# Mutating a nanobody against a Thermotogota DUF1659 domain-containing protein

Target, a DUF1659 domain-containing protein from Thermotogota: MGLGSTVVNLSNAKRLQIVWDTGLVQDGEPIYYRQSIPVDSSITEQEAYDAAYNLASLTTYTISEIRLISTDSLGPID

Starting nanobody (both chains numbered sequentially): QVQLVESGGGSVQAGGSLRLSCAASGSASRIRTYGWFRQAPGKEREGVAALNAVLGTTYYADSVKGRFTVSLDNAKNTVYLQMNSLKPEDTALYYCAAVSEVLDDWMNEEDYDYWGQGTQVTVSA

This is the structural model for those sequences.
């Protein structure tokens, strides 16, 4: 197949990434911890954001960044 | 930013040894996790080994445990992969990867921000 084919989304997977500030320092540089969690592909941005802050209530680490990453596999209609 | 350059690849007979090097330059002092990945022809890239640069903790895929050893020379910002008892199944393009965070799952290649170009390892029967 190639150009001119009708495309479909063959699969979609989502991951919630949280970059935690641990509050610790090594060699004058902060230590960050990246957590990457596979999540349901139907999760909304608001649900992902709220989930991250619910996790934050269970730890002394603080949130530095939240990402919702979607990976789509595309291909032609069989 | 960080640049990674692998070296030490080559051809060896089964049972032999090779030592791969990965020299990190640029903002290398901020690196907290190093990883080694490999990709054999026709296969997906897979995690081989990793090192937590904060605690010195090492991690290995089951297929290489006891045969491969990862280490770090902080003074040279160079990570090594010592590969002993090599098998034809170890034939692959080996990549060094790095990121400025400690990782919850060292095998997730999408968590690594910096990648080398790879060095070929070929193990003949």
């Amino acid at each position: 197949m190639g150009l001119g084919s009708t495309v479909v989304n063959l699969s979609n997977a989502k991951r919630l990434q949280i970059v935690w500030d641990t509050g610790l320092v090594q060699d004058g540089e902060p230590i960050y911890y990246r957590q990457s969690i596979p999540v349901d592909s139907s999760i909304t941005e608001q649900e992902a954001y709220d989930a991250a802050y619910n996790l934050a209530s269970l730890t002394t680490y603080t949130i530095s960044e939240i990402r919702l990453i979607s990976t789509d596999s595309l291909g032609p209609i069989d | 930013q960080v640049q990674l350059v692998e070296s030490g690849g080559g051809s060896v007979q089964a049972g032999g040894s090779l030592r791969l090097s990965c020299a990190a330059s640029g903002s290398a002092s901020r690196i907290r996790t190093y990883g080694w990945f490999r990709q054999a022809p026709g296969k997906e890239r897979e995690g081989v080994a990793a090192l937590n640069a904060v605690l010195g903790t090492t991690y290995y895929a089951d297929s290489v445990k006891g045969r491969f050893t990862v280490s770090l020379d902080n003074a040279k910002n160079t990570v090594y992969l010592q590969m002993n008892s090599l098998k034809p199944e170890d034939t692959a393009l080996y990549y060094c990867a790095a990121v400025s965070e400690v990782l919850d799952d060292w095998m997730n290649e999408e968590d690594y921000d910096y990648w080398g170009q790879g060095t070929q390892v070929t193990v003949s029967a």

All structures and outcomes below are predictions from a structural model, plausible but never checked by experiment.

## Trial 1: Asp104His/Glu110Tyr

In the binder's CDR3, Asp104 lay against target Tyr33 and Gln35 and hydrogen-bonded to the backbones of Arg34 and Ser36. Glu110 only grazed target Arg15 and Arg34. Per the model, the pair probably enhanced recognition, and this variant replaced the starting design as the reference.

His104 traded the Ser36 bond for one to Tyr33, while Tyr110 rested against Arg15. Either ring may have helped, since aromatic side chains pair well with tyrosine and arginine.

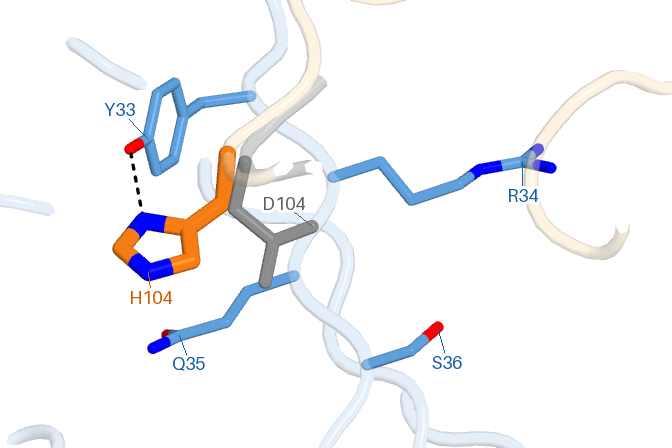
Asp104His beside target Tyr33, Arg34, Gln35 and Ser36, with the old side chain gray, the new one orange and target residues blue. The close-ups each come from a single predicted structure, whose polar contacts are dashed; some don't hold up in repeat predictions, and the text doesn't count them.

## Trial 2: Thr33Asp/Val99Asp

Binder Thr33, in CDR1, had no lasting target contact, and CDR3's Val99 brushed target Arg34. Computationally, the variant bound far less favorably than the reference.

No reliable complex emerged. Either new charge might have disturbed the binder's loops, but the contacts offered no explanation.

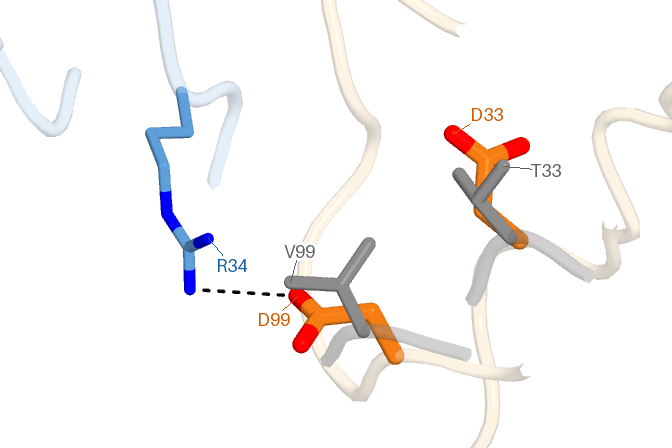
Thr33Asp/Val99Asp with target Arg34.

## Trial 3: Arg30Pro/Tyr110Pro

CDR1's Arg30 now only skimmed target Glu29, and Tyr110 leaned on target Arg15. With both prolines, the binder was predicted to bind about as tightly, and the reference stayed.

Pro30 met Glu29, Pro110 lost steady contact, and binder Arg32 gained hydrogen bonds to target Gln26, Glu29 and Pro30. Either the old side chains contributed little, or gains offset losses.

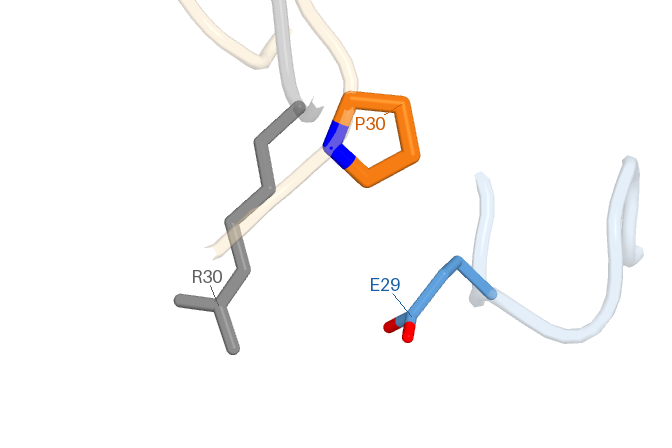
Arg30Pro beside target Glu29.

## Trial 4: Val102Asp/Asp111Gln

Val102 paired its backbone with target Tyr32 and Arg34, as neighboring strands do, and touched Tyr33. Asp111 hydrogen-bonded to target Gln17, Ser36 and Arg34. The variant's predicted affinity sank far below the reference.

The model could not place it confidently. A charge against the Tyr33 ring, or a longer, neutral residue at 111, could have been responsible.

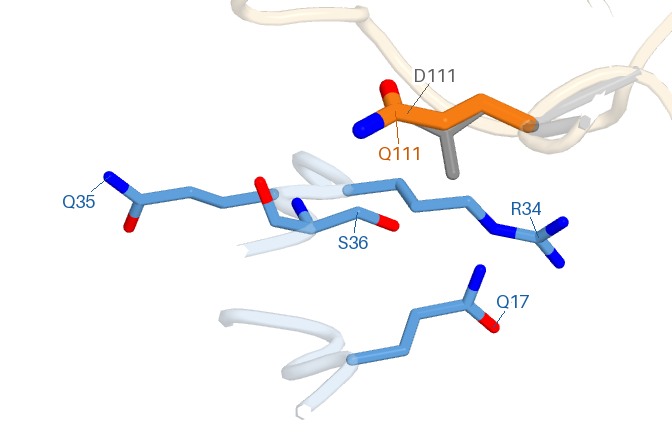
Asp111Gln overlaid on the reference pose, with target Gln17, Arg34, Gln35 and Ser36.

## Trial 5: Val54Gln/Tyr110Asp/Asp111Thr

CDR2's Val54 touched target Ile31, Tyr110 lay on Arg15, and Asp111 linked Gln17, Arg34 and Ser36. Given these mutations, modelled binding dropped sharply.

Gln54 reached the backbones of target Glu29 and Pro30, and Asp110 formed a salt bridge with Arg15 and bonded to Gln17 and Ser36. However, Thr111 made none of the old hydrogen bonds, and His104 lost its bond to Tyr33. The new polar contacts apparently could not compensate.

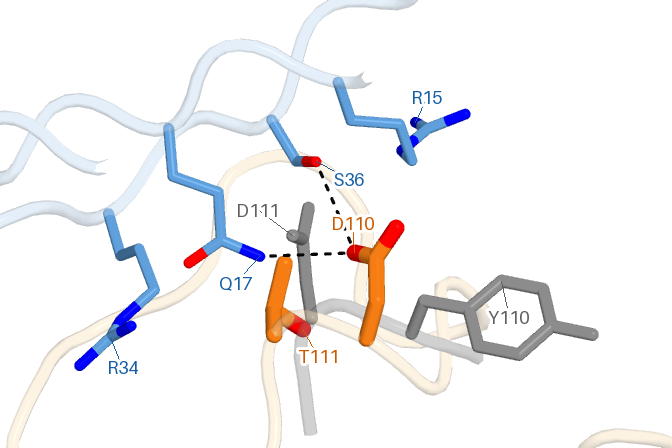
Tyr110Asp/Asp111Thr with target Arg15, Gln17, Arg34 and Ser36.

## Trial 6: Val54Ile/Glu101Asp/Leu103Gly

Val54 touched target Ile31. In CDR3, Glu101 lay across target Val19, Tyr32 and Tyr33 and formed a salt bridge with Arg34, which Leu103 also covered. The model suggested that these mutations severely impaired recognition.

The binding pose was uncertain. Glycine may have uncovered Arg34 and loosened the paired strand, though its effect was not isolated.

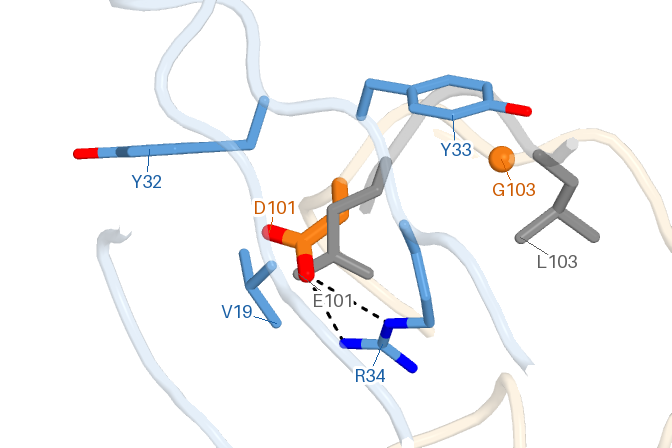
Glu101Asp/Leu103Gly with target Val19, Tyr32, Tyr33 and Arg34.

## Trial 7: Glu101Tyr/Leu103Phe

Glu101 and Leu103 both contacted target Arg34, flanking the backbone pairing at Val102. In the computation, the doubly aromatic binder compared very poorly with the reference.

It found no convincing pose, perhaps because two rings crowded strands that needed to sit close together.

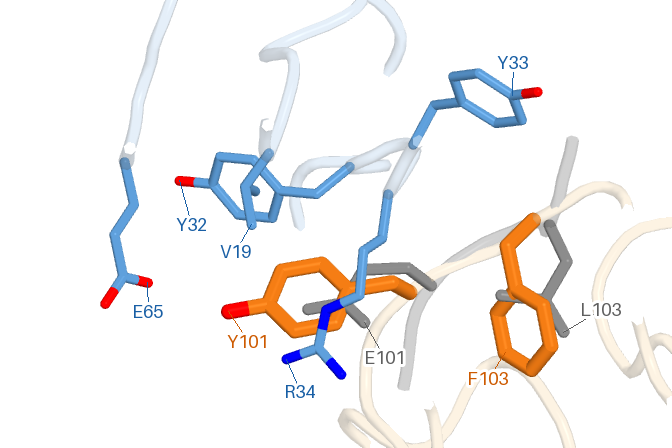
Glu101Tyr/Leu103Phe with target Val19, Tyr32, Tyr33, Arg34 and Glu65.

## Trial 8: Val99Asp/Glu101Ala/Asn108Tyr

Val99 brushed target Arg34, Glu101 formed a salt bridge with it, and CDR3's Asn108 scarcely reached target Ser36. With these mutations, the binder was predicted to bind more tightly, and it became the reference.

Asp99 took over the salt bridge, Ala101 still fitted against Tyr32, Tyr33 and Arg34, and Tyr108 covered Arg15 and Ser36. Moving the acid and adding a ring plausibly both helped. Val99Asp was thus not harmful in every setting: trial 2 may have suffered from Thr33Asp, or from having acids at both 99 and 101.

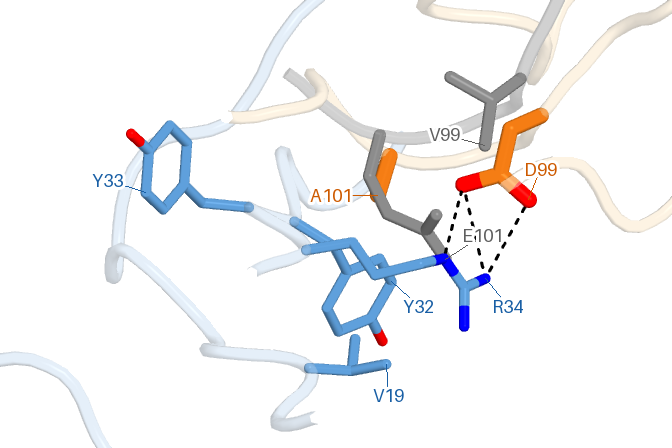
Val99Asp/Glu101Ala with target Val19, Tyr32, Tyr33 and Arg34.

## Trial 9: Asp99Tyr/Tyr108Glu

Asp99 paired with the charge of target Arg34, while Tyr108 covered Arg15 and Ser36. This variant's computed affinity fell well below the reference.

Tyr99 hydrogen-bonded to Arg34, and Glu108 formed a salt bridge with Arg15. Swapping the places of acid and ring suggested that the two arginines preferred different partners.

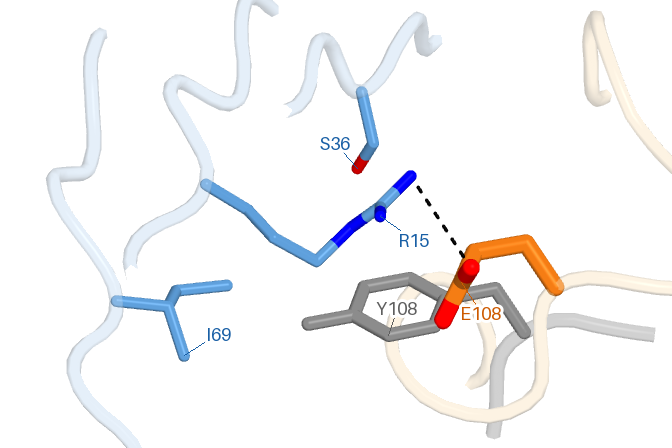
Tyr108Glu with target Arg15, Ser36 and Ile69.

## Trial 10: Asp99Thr/Ser100Phe/His104Glu

Asp99 bridged to target Arg34, Ser100 grazed Tyr32 and Arg34, and His104 hydrogen-bonded to Tyr33. Predicted binding declined with this combination.

Thr99 offered Arg34 only a hydrogen bond, Phe100 hardly reached Tyr32, and Glu104 bonded to Gln35 instead of Tyr33. Losing the salt bridge or the histidine could explain the decline.

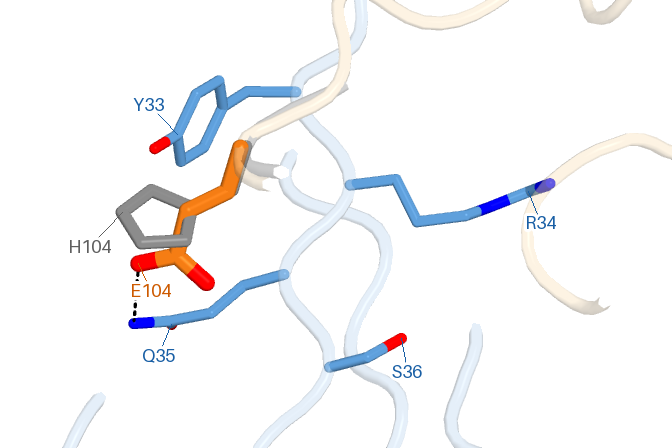
His104Glu with target Tyr33, Arg34, Gln35 and Ser36.

## Trial 11: Val54Leu/Val102Thr/Asp111Asn

Val54 now only skimmed target Gln26 and Ile31, Val102 touched Tyr33, and Asp111 bonded to Gln17, Arg34 and Ser36. According to the model, these conservative mutations greatly weakened recognition.

Thr102 and Asn111 kept their predecessors' contacts, and Leu54 settled against Gln26 and Ile31. Elsewhere, binder Arg32 lost backbone bonds to target Glu29 and Pro30, and Tyr110 replaced Tyr108 on Arg15. Contacts hardly explained so large a drop; lost charge at 111 or added polarity at 102 may have mattered.

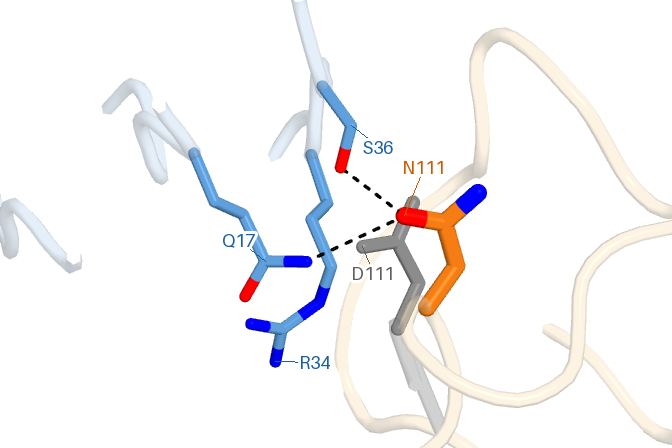
Asp111Asn with target Gln17, Arg34 and Ser36.

## Trial 12: Val102Lys/Tyr108Asp/Asp113Lys

Val102 touched target Tyr33, Tyr108 covered Arg15 and Ser36, and CDR3's Asp113 formed salt bridges with Arg34 and Arg67. Computationally, this binder fared much worse than the reference.

No dependable pose was found. Lysine facing two arginines was one likely cause, alongside charges replacing the valine and tyrosine.

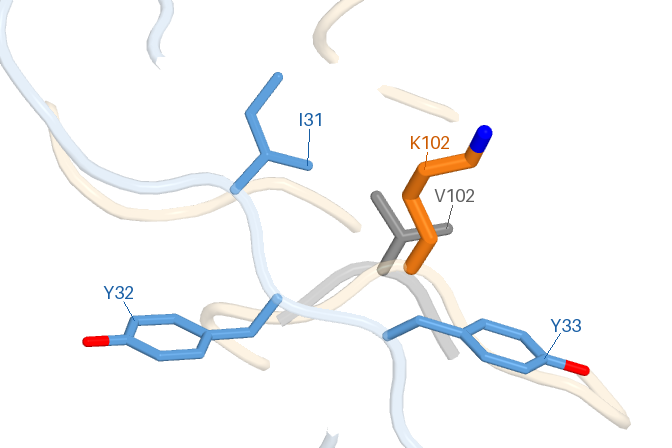
Val102Lys with target Ile31, Tyr32 and Tyr33.

## Trial 13: Ser100Lys/Val102Ile

Ser100 lightly touched target Tyr32 and Arg34, and Val102 sat on Tyr33. With this pair, modelled binding appeared about equally tight, leaving the reference in place.

Lys100 lay against Tyr32, while Ile102 preserved the backbone pairing and also reached Ile31. Isoleucine, being nonpolar and branched like valine, probably suited the strand.

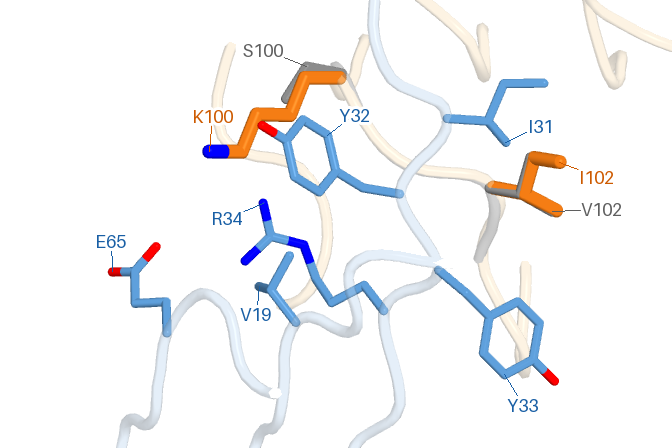
Ser100Lys/Val102Ile with target Val19, Ile31, Tyr32, Tyr33, Arg34 and Glu65.

## Trial 14: Asp99Trp/Tyr108Asp

Asp99 formed its salt bridge with target Arg34, and Tyr108 lay over Arg15 and Ser36. The variant's expected affinity ended far beneath the reference.

Its placement was unresolved. As in trial 9, exchanging acid and ring probably deprived one or both arginines of a suitable partner.

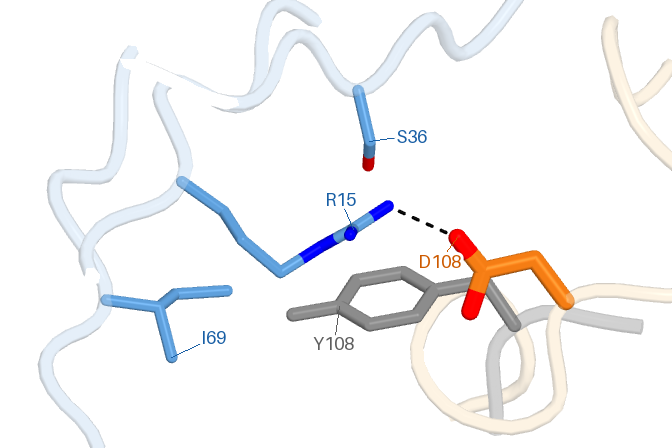
Tyr108Asp with target Arg15, Ser36 and Ile69.

## Trial 15: Arg32Glu/Asp111Leu

CDR1's Arg32 hydrogen-bonded to the backbones of target Gln26, Glu29 and Pro30, and Asp111 to Gln17, Arg34 and Ser36. Computed binding fell steeply with these mutations.

The model gave no trustworthy complex. Glutamate cannot donate hydrogen bonds to backbone carbonyls and leucine's side chain makes none, so both sites may have suffered.

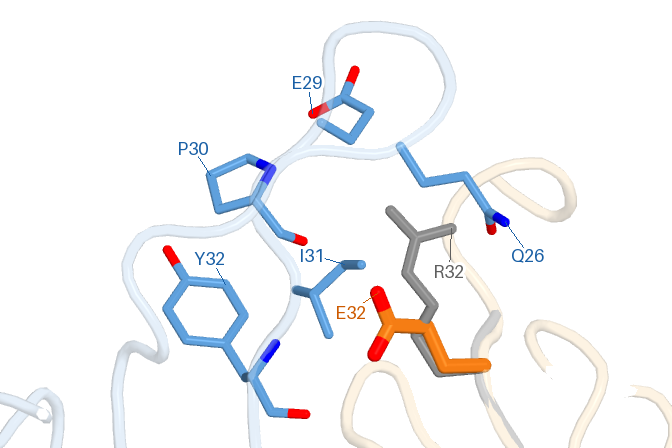
Arg32Glu overlaid on the reference pose, with target Gln26, Glu29, Pro30, Ile31 and Tyr32.

## Trial 16: Val102Ser/Tyr108Leu/Asp111Phe

Val102 contacted target Tyr33, Tyr108 covered Arg15, and Asp111 tied together Gln17, Arg34 and Ser36. Per the model, these mutations probably damaged recognition badly.

With no credible pose, the cause remained open. Serine offered less nonpolar surface, leucine lacked a ring, and phenylalanine could not replace the acid's hydrogen bonds.

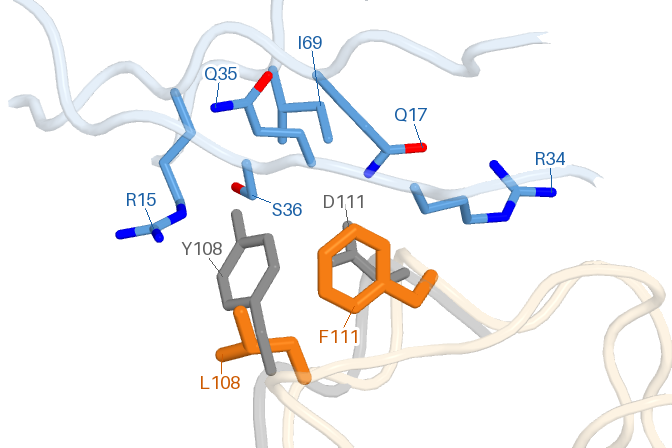
Tyr108Leu/Asp111Phe with target Arg15, Gln17, Arg34, Gln35, Ser36 and Ile69.

## Trial 17: Ala53Pro/Asp113Gly

CDR2's Ala53 grazed target Gln26, and Asp113 bridged Arg34 and Arg67. The computed binding of this variant compared unfavorably with the reference.

Neither new residue held a steady contact, and binder Tyr110 and Asp111 lost backbone bonds to the target. The missing salt bridges were the likelier cause, although proline may have contributed.

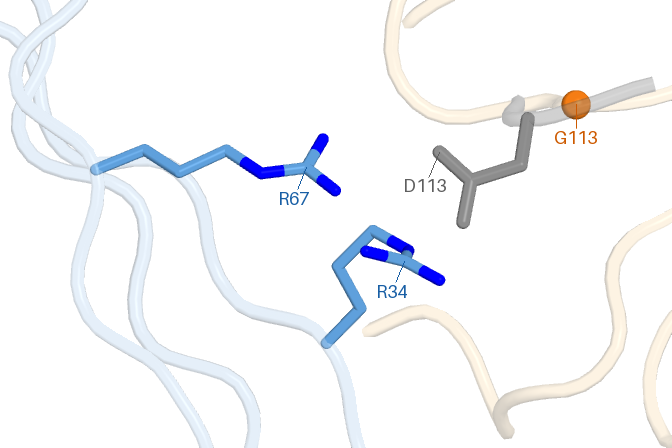
Asp113Gly with target Arg34 and Arg67.

## The final design

The best design came from trial 8 and carried Val99Asp/Glu101Ala/Asp104His/Asn108Tyr/Glu110Tyr. It was predicted to bind far better than the start, with moderate confidence in its interface.

Final sequence: QVQLVESGGGSVQAGGSLRLSCAASGSASRIRTYGWFRQAPGKEREGVAALNAVLGTTYYADSVKGRFTVSLDNAKNTVYLQMNSLKPEDTALYYCAADSAVLHDWMYEYDYDYWGQGTQVTVSA

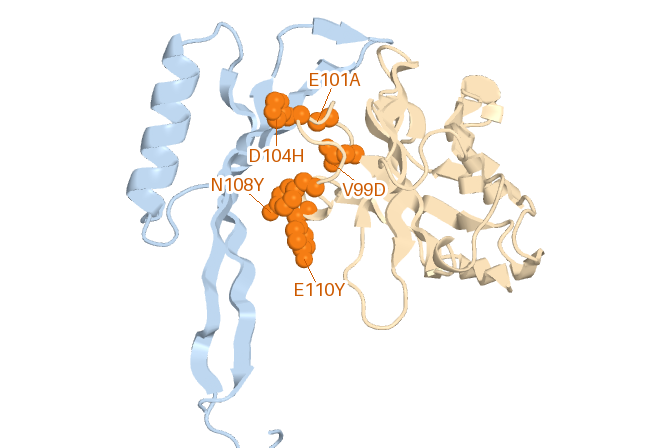
The whole final complex, with the target pale blue, the binder pale orange and side chains differing from the start as orange spheres.

## What this target wants from a binder

The predictions favored a CDR3 that paired its backbone, through positions 102 and 104, with target Tyr32 and Arg34. Along that stretch they favored a small residue at 101, valine or isoleucine at 102, leucine at 103 and histidine at 104 beside target Tyr33.

Target Arg34 was the hub, best served by aspartates at binder positions 99, 111 and 113, with Asp111 also bonding to Gln17 and Ser36, and Asp113 to Arg67. Target Arg15 seemed to prefer a tyrosine at 108. Binder Arg32 held the target backbone at Gln26, Glu29 and Pro30, while positions 30, 100 and 110 appeared more tolerant.

The predictions disfavored removing those aspartates, polar or charged residues at 102, paired rings at 101 and 103, and acids at 32 or 108. Because every trial combined mutations, each single-position preference remains an inference.